Scientist: The surface this nanobody covers is a patch of helices and loops, partly hydrophobic and partly lysine-rich, on a glutaredoxin domain-containing protein from Chromadorea.

The target is: MGNSPSISGQVFDTEIRNEVNADPVVMYSKKSCGYCKMAKTLLAEAKVDFVEKELDIVAKERPDEYQQYVNGLVYVTRSTTVPQIFICGKYIGGYTELNKLKEARKLLEAVEECA

The starting binder, our first template, is: QVQLQESGGGLVQPGGSLRLSCAASGFTGSLDTLYWVRQAPEKGLEWVSTISLDDGDTYYKDSVKGRFTVSRDNAKNTLYLQMNSLKPEDAAQYYCAAQGPYTIVPYAYRGQGTQVTVSS

Structure prediction before any mutation:
């Protein structure tokens, strides 16, 4: 009934892995995502610098490759939602998981592992 | 349950025009992006155009720029693709597709498509 032909293609997982290893904290986000805003606020209040990869911009600048880029992100994280947050190259989850790290007082410790 | 229904395809001569429509229904959440994509026989899906519902910006594949116009009627929840100066290479099954604000998967919702045939 509304199903379309299967979309398959390359998986840009190497690009994703390079991105998440280039900075201590990397967040994949979308402009209209409320939990993304909450995660950014949490990091700012904790004085933790981060690199934001806003997927809206990726889609605008690389529309023919956006599916392959997303395939890479899903391959690495097994998640299809935002935010997707990496600390020292390790996927920690979204806002809920980030907040648990902060509340357990382990956020700065995690970031300092590769600072 | 999100459903998208494309219509308006048909047979035209080169240089002709068609207007495709995509009726959207079943949305209980918000959408942030609508797309037109197309697929010619034995080819993969090809992105054609985008309209961002956040700011209304539109984007087009270079080969259709100036010939195709995407638009939306917010009151009718309908997406349009006006195709002018059609060329044989534009012949394809055309799909509208949609994406919500929290998913990273493009084309998460897609219709059954409508066929555009261009023949001299």
């Amino acid at each position: 009934m509304g199903n379309s032909p299967s979309i398959s293609g390359q998986v840009f997982d190497t690009e994703i892995r390079n991105e998440v290893n280039a900075d201590p904290v990397v967040m994949y986000s979308k402009k209209s995502c409320g939990y993304c805003k909450m995660a950014k606020t949490l990091l700012a209040e904790a004085k933790v610098d981060f690199v934001e990869k806003e997927l809206d911009i990726v889609a605008k600048e690389r529309p023919d490759e956006y599916q392959q880029y997303v395939n890479g992100l899903v391959y690495v994280t097994r998640s299809t939602t935002v935010p997707q947050i990496f600390i020292c190259g390790k996927y920690i989850g979204g806002y809920t998981e980030l907040n648990k790290l902060k509340e357990a007082r382990k956020l700065l410790e995690a970031v300092e592992e590769c600072a | 349950q999100v459903q998208l229904q494309e219509s308006g395809g048909g047979l035209v001569q080169p240089g002709g025009s068609l207007r495709l429509s995509c009726a959207a229904s079943g949305f209980t959440g918000s959408l942030d992006t609508l797309y037109w994509v197309r697929q010619a026989p034995e080819k993969g899906l090809e992105w054609v155009s985008t309209i961002s519902l956040d700011d209304g910006d539109t984007y087009y594949k270079d080969s259709v720029k100036g010939r195709f116009t995407v638009s939306r009627d917010n009151a009718k929840n309908t997406l349009y693709l006006q195709m002018n100066s059609l060329k044989p290479e534009d012949a394809a099954q055309y799909y509208c597709a949609a994406q919500g604000p929290y998913t990273i998967v493009p084309y998460a919702y897609r219709g059954q498509g409508t066929q555009v045939t261009v023949s001299s």

Colleague: The structures and outcomes are all predictions, with no measured affinities behind them. Numbering runs sequentially along each chain, not by an antibody scheme.

Scientist: In the binder's CDR3, Ile104 sits in a pocket of target Leu55, Val70, Leu73, Val74 and Thr80. Would I104L hurt binding?

Colleague: Yes, it's predicted to hurt. Leucine reaches target Val82 and Gln84 but loses Val74 and a backbone hydrogen bond to Tyr66. The pocket may prefer a beta-branched residue, one that forks beside the backbone.

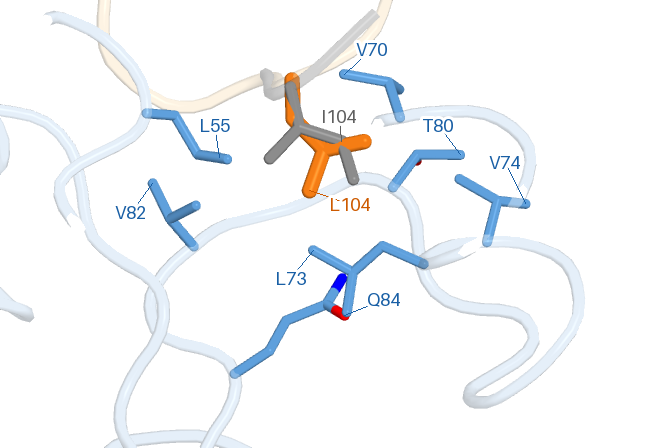
I104L near target Leu55, Val70 and Val74, with the old side chain gray, the new one orange and target residues blue. Each close-up shows one of several predicted models, with close polar atoms joined by dashes; a bond that most other predictions lack is treated as absent in the text.

Scientist: Does D54Y/I104V/V105L improve or worsen binding? Besides the pocket residue, it replaces CDR2's Asp54, salt-bridged to target Lys31, and CDR3's Val105, against target Thr80.

Colleague: It improves predicted binding and becomes the template. Tyr54 lies against target Lys31 and Ser32, Val104 keeps Leu55, Val70 and Thr80, and Leu105 still meets Thr80. Binder Asp32 gains a hydrogen bond to Ser32. No single replacement can take the credit.

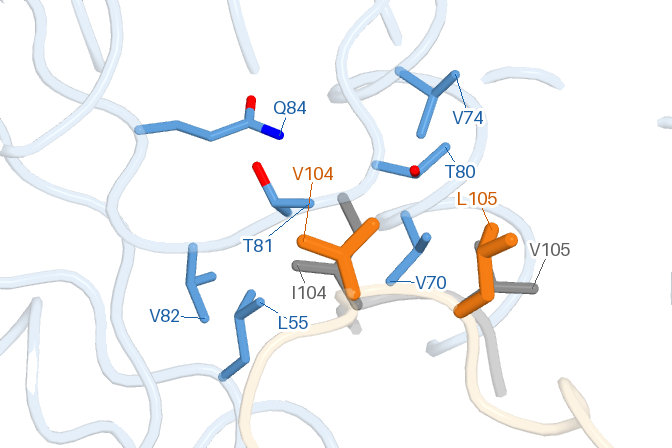
I104V/V105L near target Leu55, Val70 and Thr80.

Scientist: CDR1's Asp32 also pairs with target Lys30, while Leu105 touches target Thr80. Does D32N/L105F reduce affinity?

Colleague: Yes, predicted affinity drops sharply. No reliable binding arrangement emerges, so contacts can't explain it.

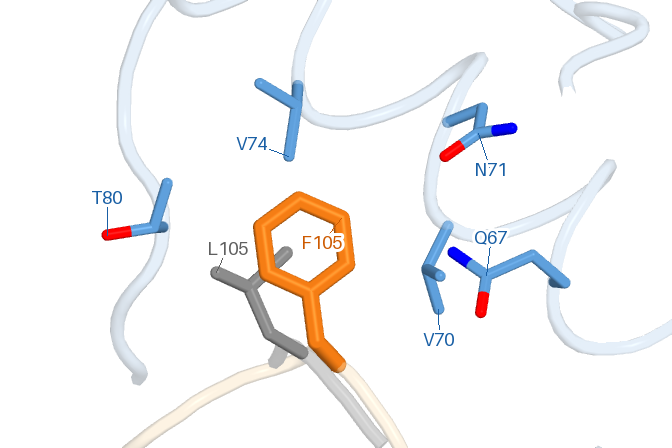
L105F near target Val70, Val74 and Thr80.

Scientist: CDR2's Tyr59 rests on target Lys60, and CDR3's Tyr102 on target Cys33 and Tyr35. Would Y59D/Y102I hurt?

Colleague: Yes, it's expected to. The binder shifts, Asp59 only grazes Lys60, and Ile102 keeps just its backbone hydrogen bond with target Val82. Lost aromatic packing may contribute.

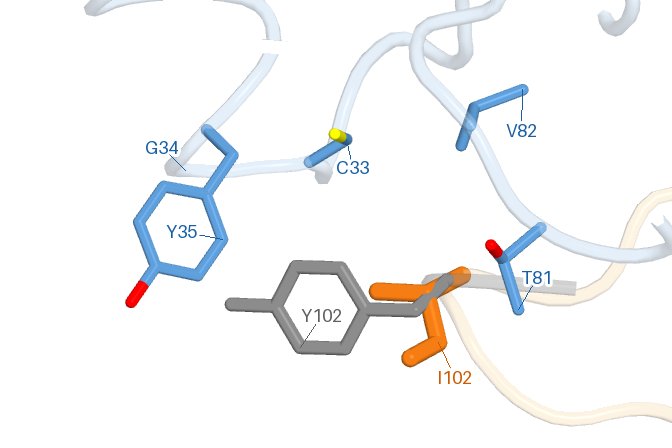
Y102I near target Cys33, Tyr35 and Val82.

Scientist: Binder Tyr54 covers target Lys31 and Ser32. Can you tell me whether Y54I improves or worsens binding?

Colleague: Neither; it's predicted to be neutral, so the template keeps tyrosine. Isoleucine touches only Ser32, suggesting the ring's contact with Lys31 is dispensable.

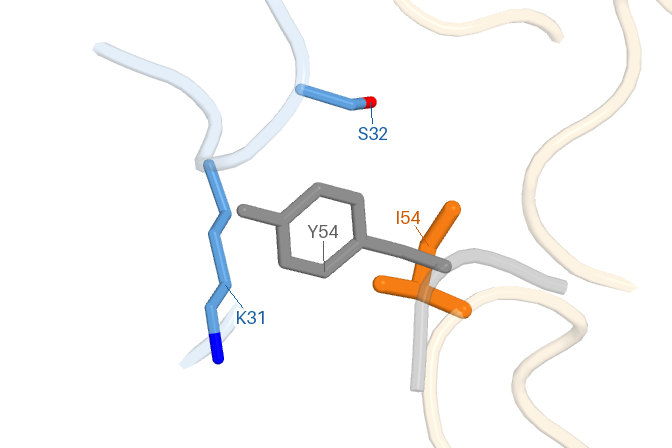
Y54I beside target Lys31 and Ser32.

Scientist: Does D32L/Y59L/T103L reduce affinity? Binder Asp32 bonds to target Lys30 and Ser32, Tyr59 touches Lys60, and CDR3's Thr103 hydrogen-bonds to Lys30 and the Thr80 backbone.

Colleague: Yes, it reduces computed affinity. Leu59 still meets Lys60 and Leu32 touches Ser32, but the Lys30 salt bridge and Thr80 hydrogen bond disappear, as does binder Asp55's bridge to target Lys31. Leucine's side chain can't make polar bonds, a plausible cause.

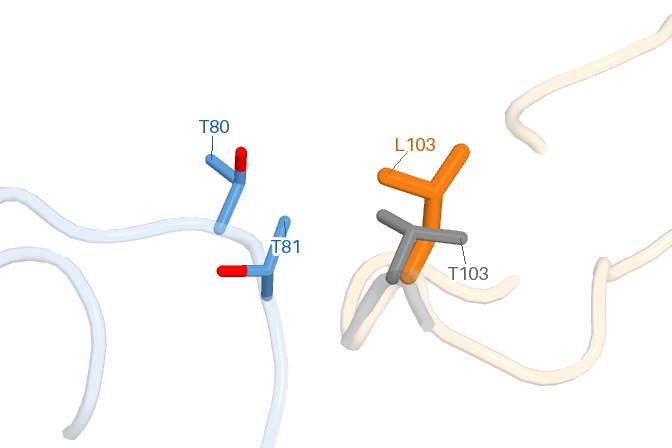
T103L beside target Thr80 and Thr81.

Scientist: Would D32N/Y102F/T103G hurt? It changes those same polar binder residues, plus the ring against target Cys33 and Tyr35.

Colleague: Yes, it's predicted to hurt badly, leaving no trustworthy complex to inspect. Both designs containing D32N fare this way, which points to the lost charge without isolating it.

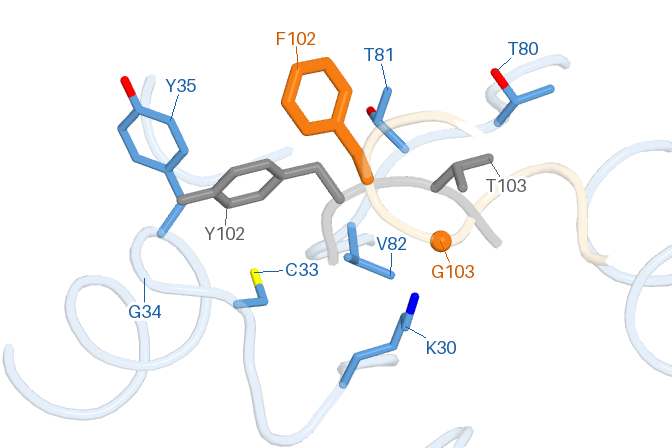
Y102F/T103G laid onto the template's pose, near target Cys33, Tyr35 and Thr80.

Scientist: CDR3's Pro101 touches target Ser32. Does P101I improve or worsen binding?

Colleague: It improves modelled binding, and we carry it forward. Ile101 keeps Ser32 and adds a backbone hydrogen bond to target Lys30. Removing proline's ring may let the loop settle better.

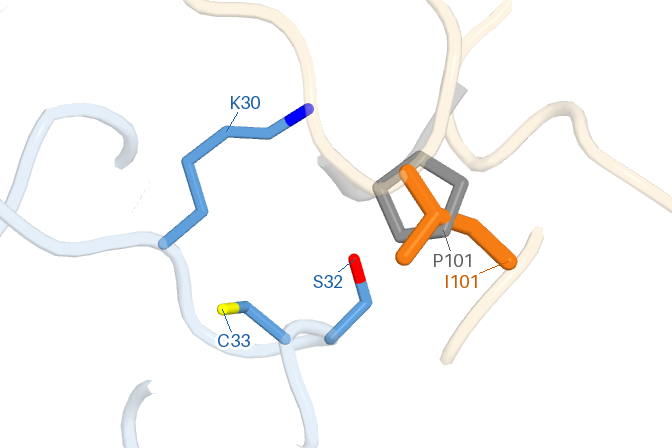
P101I near target Lys30, Ser32 and Cys33.

Scientist: Does I101A/P106V reduce affinity? Ile101 has those contacts, and CDR3's Pro106 leans on target Tyr66 and Gln67.

Colleague: Yes, the predicted loss is large. Ala101 hardly reaches the target, and Val106 trades Gln67 for target Val70. Lost bulk or lost loop rigidity could be responsible.

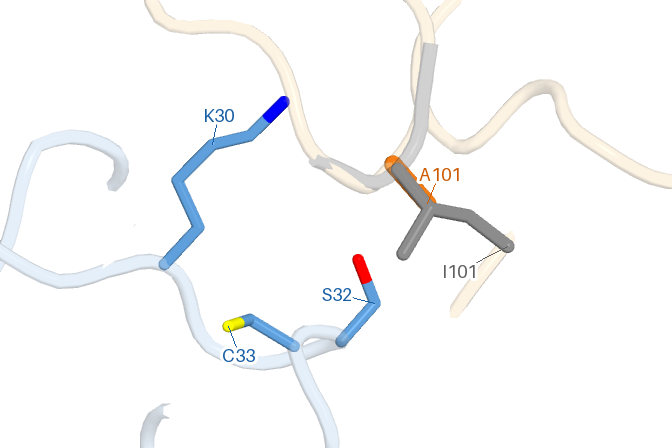
I101A near target Lys30, Ser32 and Cys33.

Scientist: CDR2's Ser52 has no consistent target contact. Would S52F hurt?

Colleague: No, no real effect is predicted, and the template stays. Phe52 meets target Lys60, binder Asp55 switches from Lys31 to Lys60, and Tyr54 leaves Ser32 for target Asp56. The gains and losses may cancel.

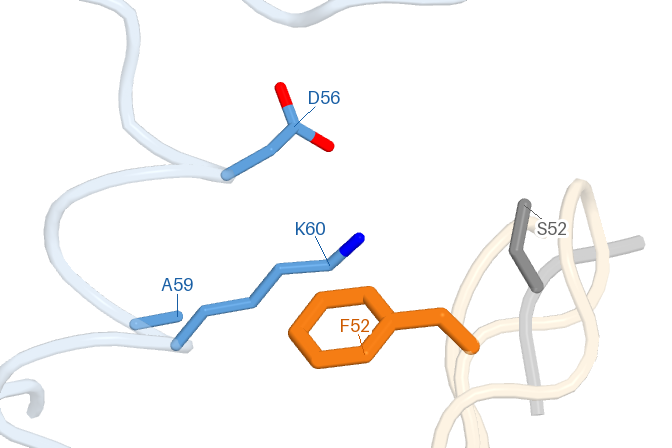
S52F near target Asp56, Ala59 and Lys60.

Scientist: Binder Tyr59 lies along target Lys60. Is binding better or worse with Y59V?

Colleague: Neither; the prediction looks neutral, so tyrosine stays. Valine also reaches Lys60, so that contact apparently needs no ring.

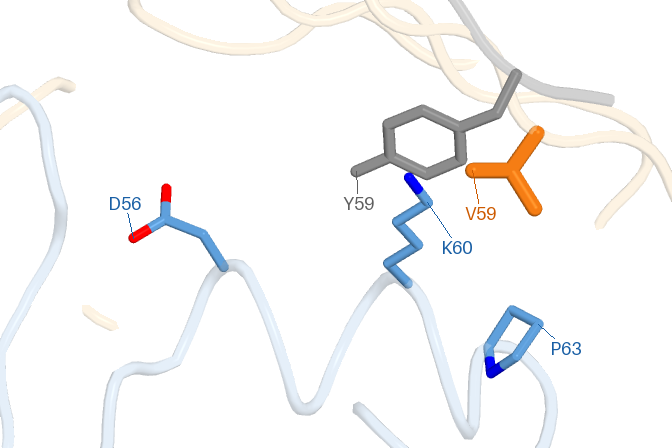
Y59V near target Lys60 and Pro63.

Scientist: CDR3's Gln99 just brushes target Lys30 and Tyr66. Does Q99W reduce affinity?

Colleague: Yes, it reduces predicted affinity. Tryptophan presses against both, plus target Leu55, Asp56 and Ala59, but binder Asp32 and Tyr54 lose Ser32, and Tyr102 loses Tyr35. Its bulk may unsettle its neighbours.

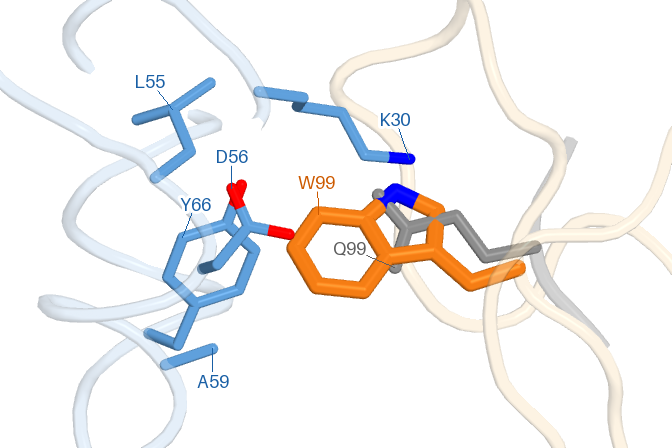
Q99W among target Lys30, Leu55, Asp56 and Tyr66.

Scientist: Binder Val104 nestles against target Leu55, Val70 and Thr80. Would V104Y hurt?

Colleague: Yes, it's predicted to hurt. Tyrosine touches more of the pocket and hydrogen-bonds to target Val74, Ser79 and Gln84, so its contacts don't explain the loss. Like leucine, it lacks beta-branching, which may matter more.

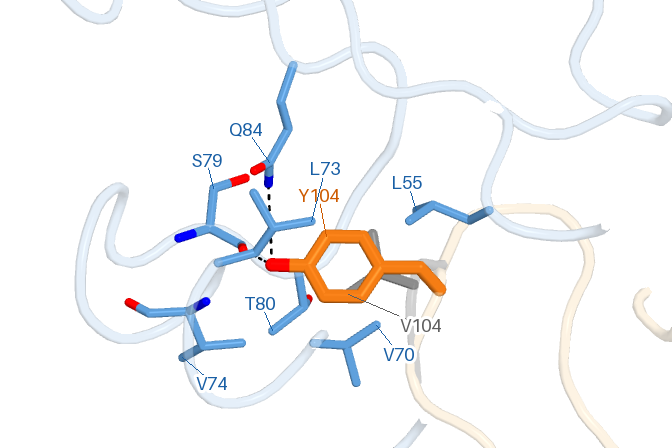
V104Y among target Leu55, Val74, Ser79 and Gln84.

Scientist: CDR3's Gly100 hydrogen-bonds to target Lys30 through its backbone. Does G100Y improve or worsen binding?

Colleague: It improves computed binding, giving a new template. Tyr100 keeps that bond without adding side-chain contacts. Binder Tyr107 gains target Gln67, while Asp55 loses Lys31 and Tyr102 loses Tyr35. The contacts offer no clear reason; perhaps replacing flexible glycine steadies the loop.

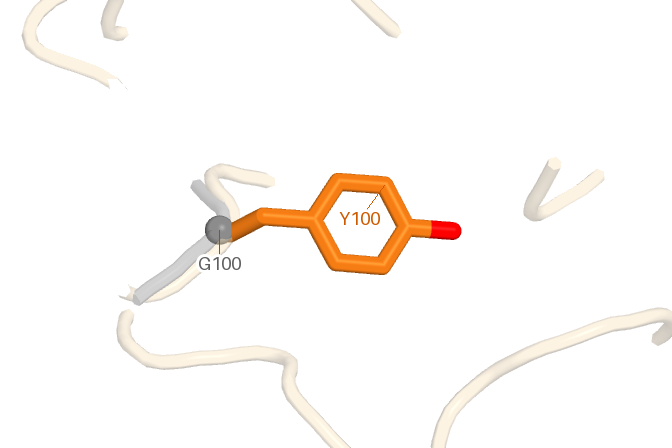
G100Y, with no target residue close enough to draw.

Scientist: Binder Ser52 still lacks a steady partner, and Tyr59 touches target Lys60. Does S52F/Y59V reduce affinity?

Colleague: No, it raises predicted affinity, and both join the template. Phe52 covers target Ala59 and Lys60, while Val59 moves to Pro63. Binder Trp47 gains target Asp64, Tyr54 gains Asp56, and Asp55 pairs with Lys60, though binder Lys61 loses its bridge to Asp64. Each replacement looks neutral alone, so valine may make room for phenylalanine. However, those single designs lack Tyr100, which could also matter.

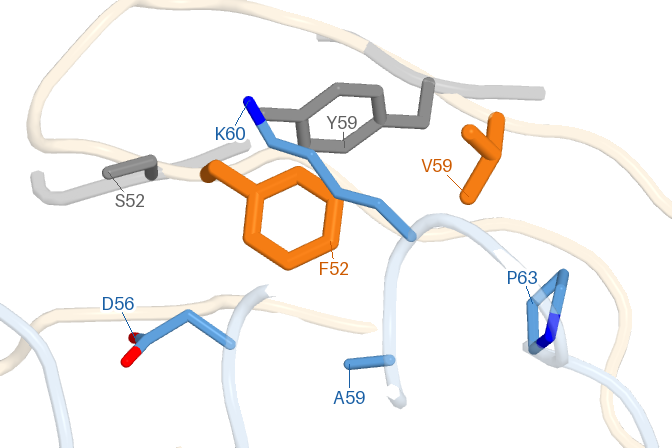
S52F/Y59V near target Ala59, Lys60 and Pro63.

Scientist: CDR2's Asp57 salt-bridges target Lys60, and Ile101 contacts target Lys30, Ser32 and Cys33. Would D57E/I101Y hurt?

Colleague: No, it's expected to change little, so the template stands. Glu57 keeps the bridge and Tyr101 keeps Ser32 and Cys33, although binder residues 100, 101 and 103 lose their backbone bonds to Lys30. The preserved charge and packing may suffice.

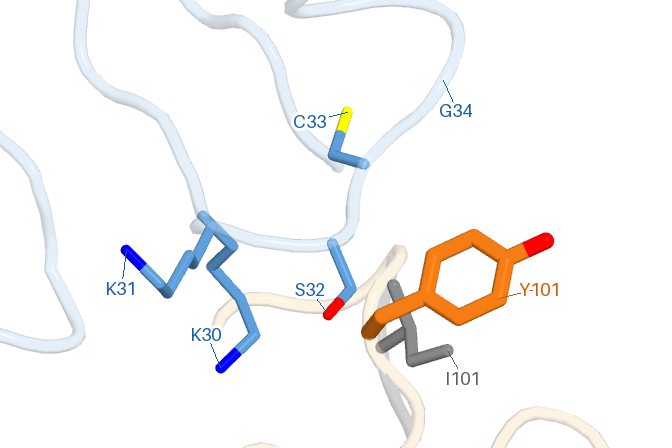
I101Y near target Lys30, Ser32 and Cys33.

Scientist: Which design ranks best overall?

Colleague: The one carrying S52F/D54Y/Y59V/G100Y/P101I/I104V/V105L. It's predicted to bind far better than the start, with a confidently modelled interface.

Its sequence is: QVQLQESGGGLVQPGGSLRLSCAASGFTGSLDTLYWVRQAPEKGLEWVSTIFLYDGDTVYKDSVKGRFTVSRDNAKNTLYLQMNSLKPEDAAQYYCAAQYIYTVLPYAYRGQGTQVTVSS

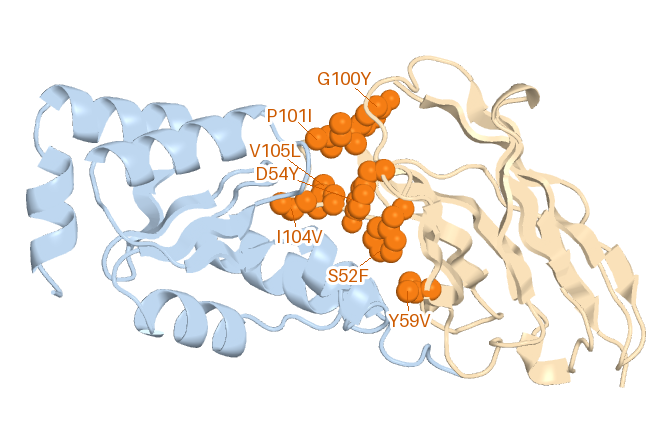
The whole final complex, with the target pale blue, the binder pale orange and side chains differing from the start as orange spheres.

Scientist: So what does this target want from a binder?

Colleague: The predictions favor a CDR3 whose backbone bonds to target Lys30, Thr80 and Val82, with a compact, beta-branched residue at binder position 104 facing target Leu55 and Val70. They prefer tyrosine to glycine at 100, and a sizeable residue such as isoleucine at 101. In CDR2 they favor Phe52 together with Val59, plus acidic residues at 55 and 57 facing target Lys60, while 54 accepts tyrosine or isoleucine.

Binder Asp32, opposite target Lys30, looks worth keeping, as do Tyr102, Thr103 and Pro106, though that evidence comes only from combined replacements. The predictions disfavor leucine or tyrosine at 104 and tryptophan at 99, even where the larger side chain touches more of the target.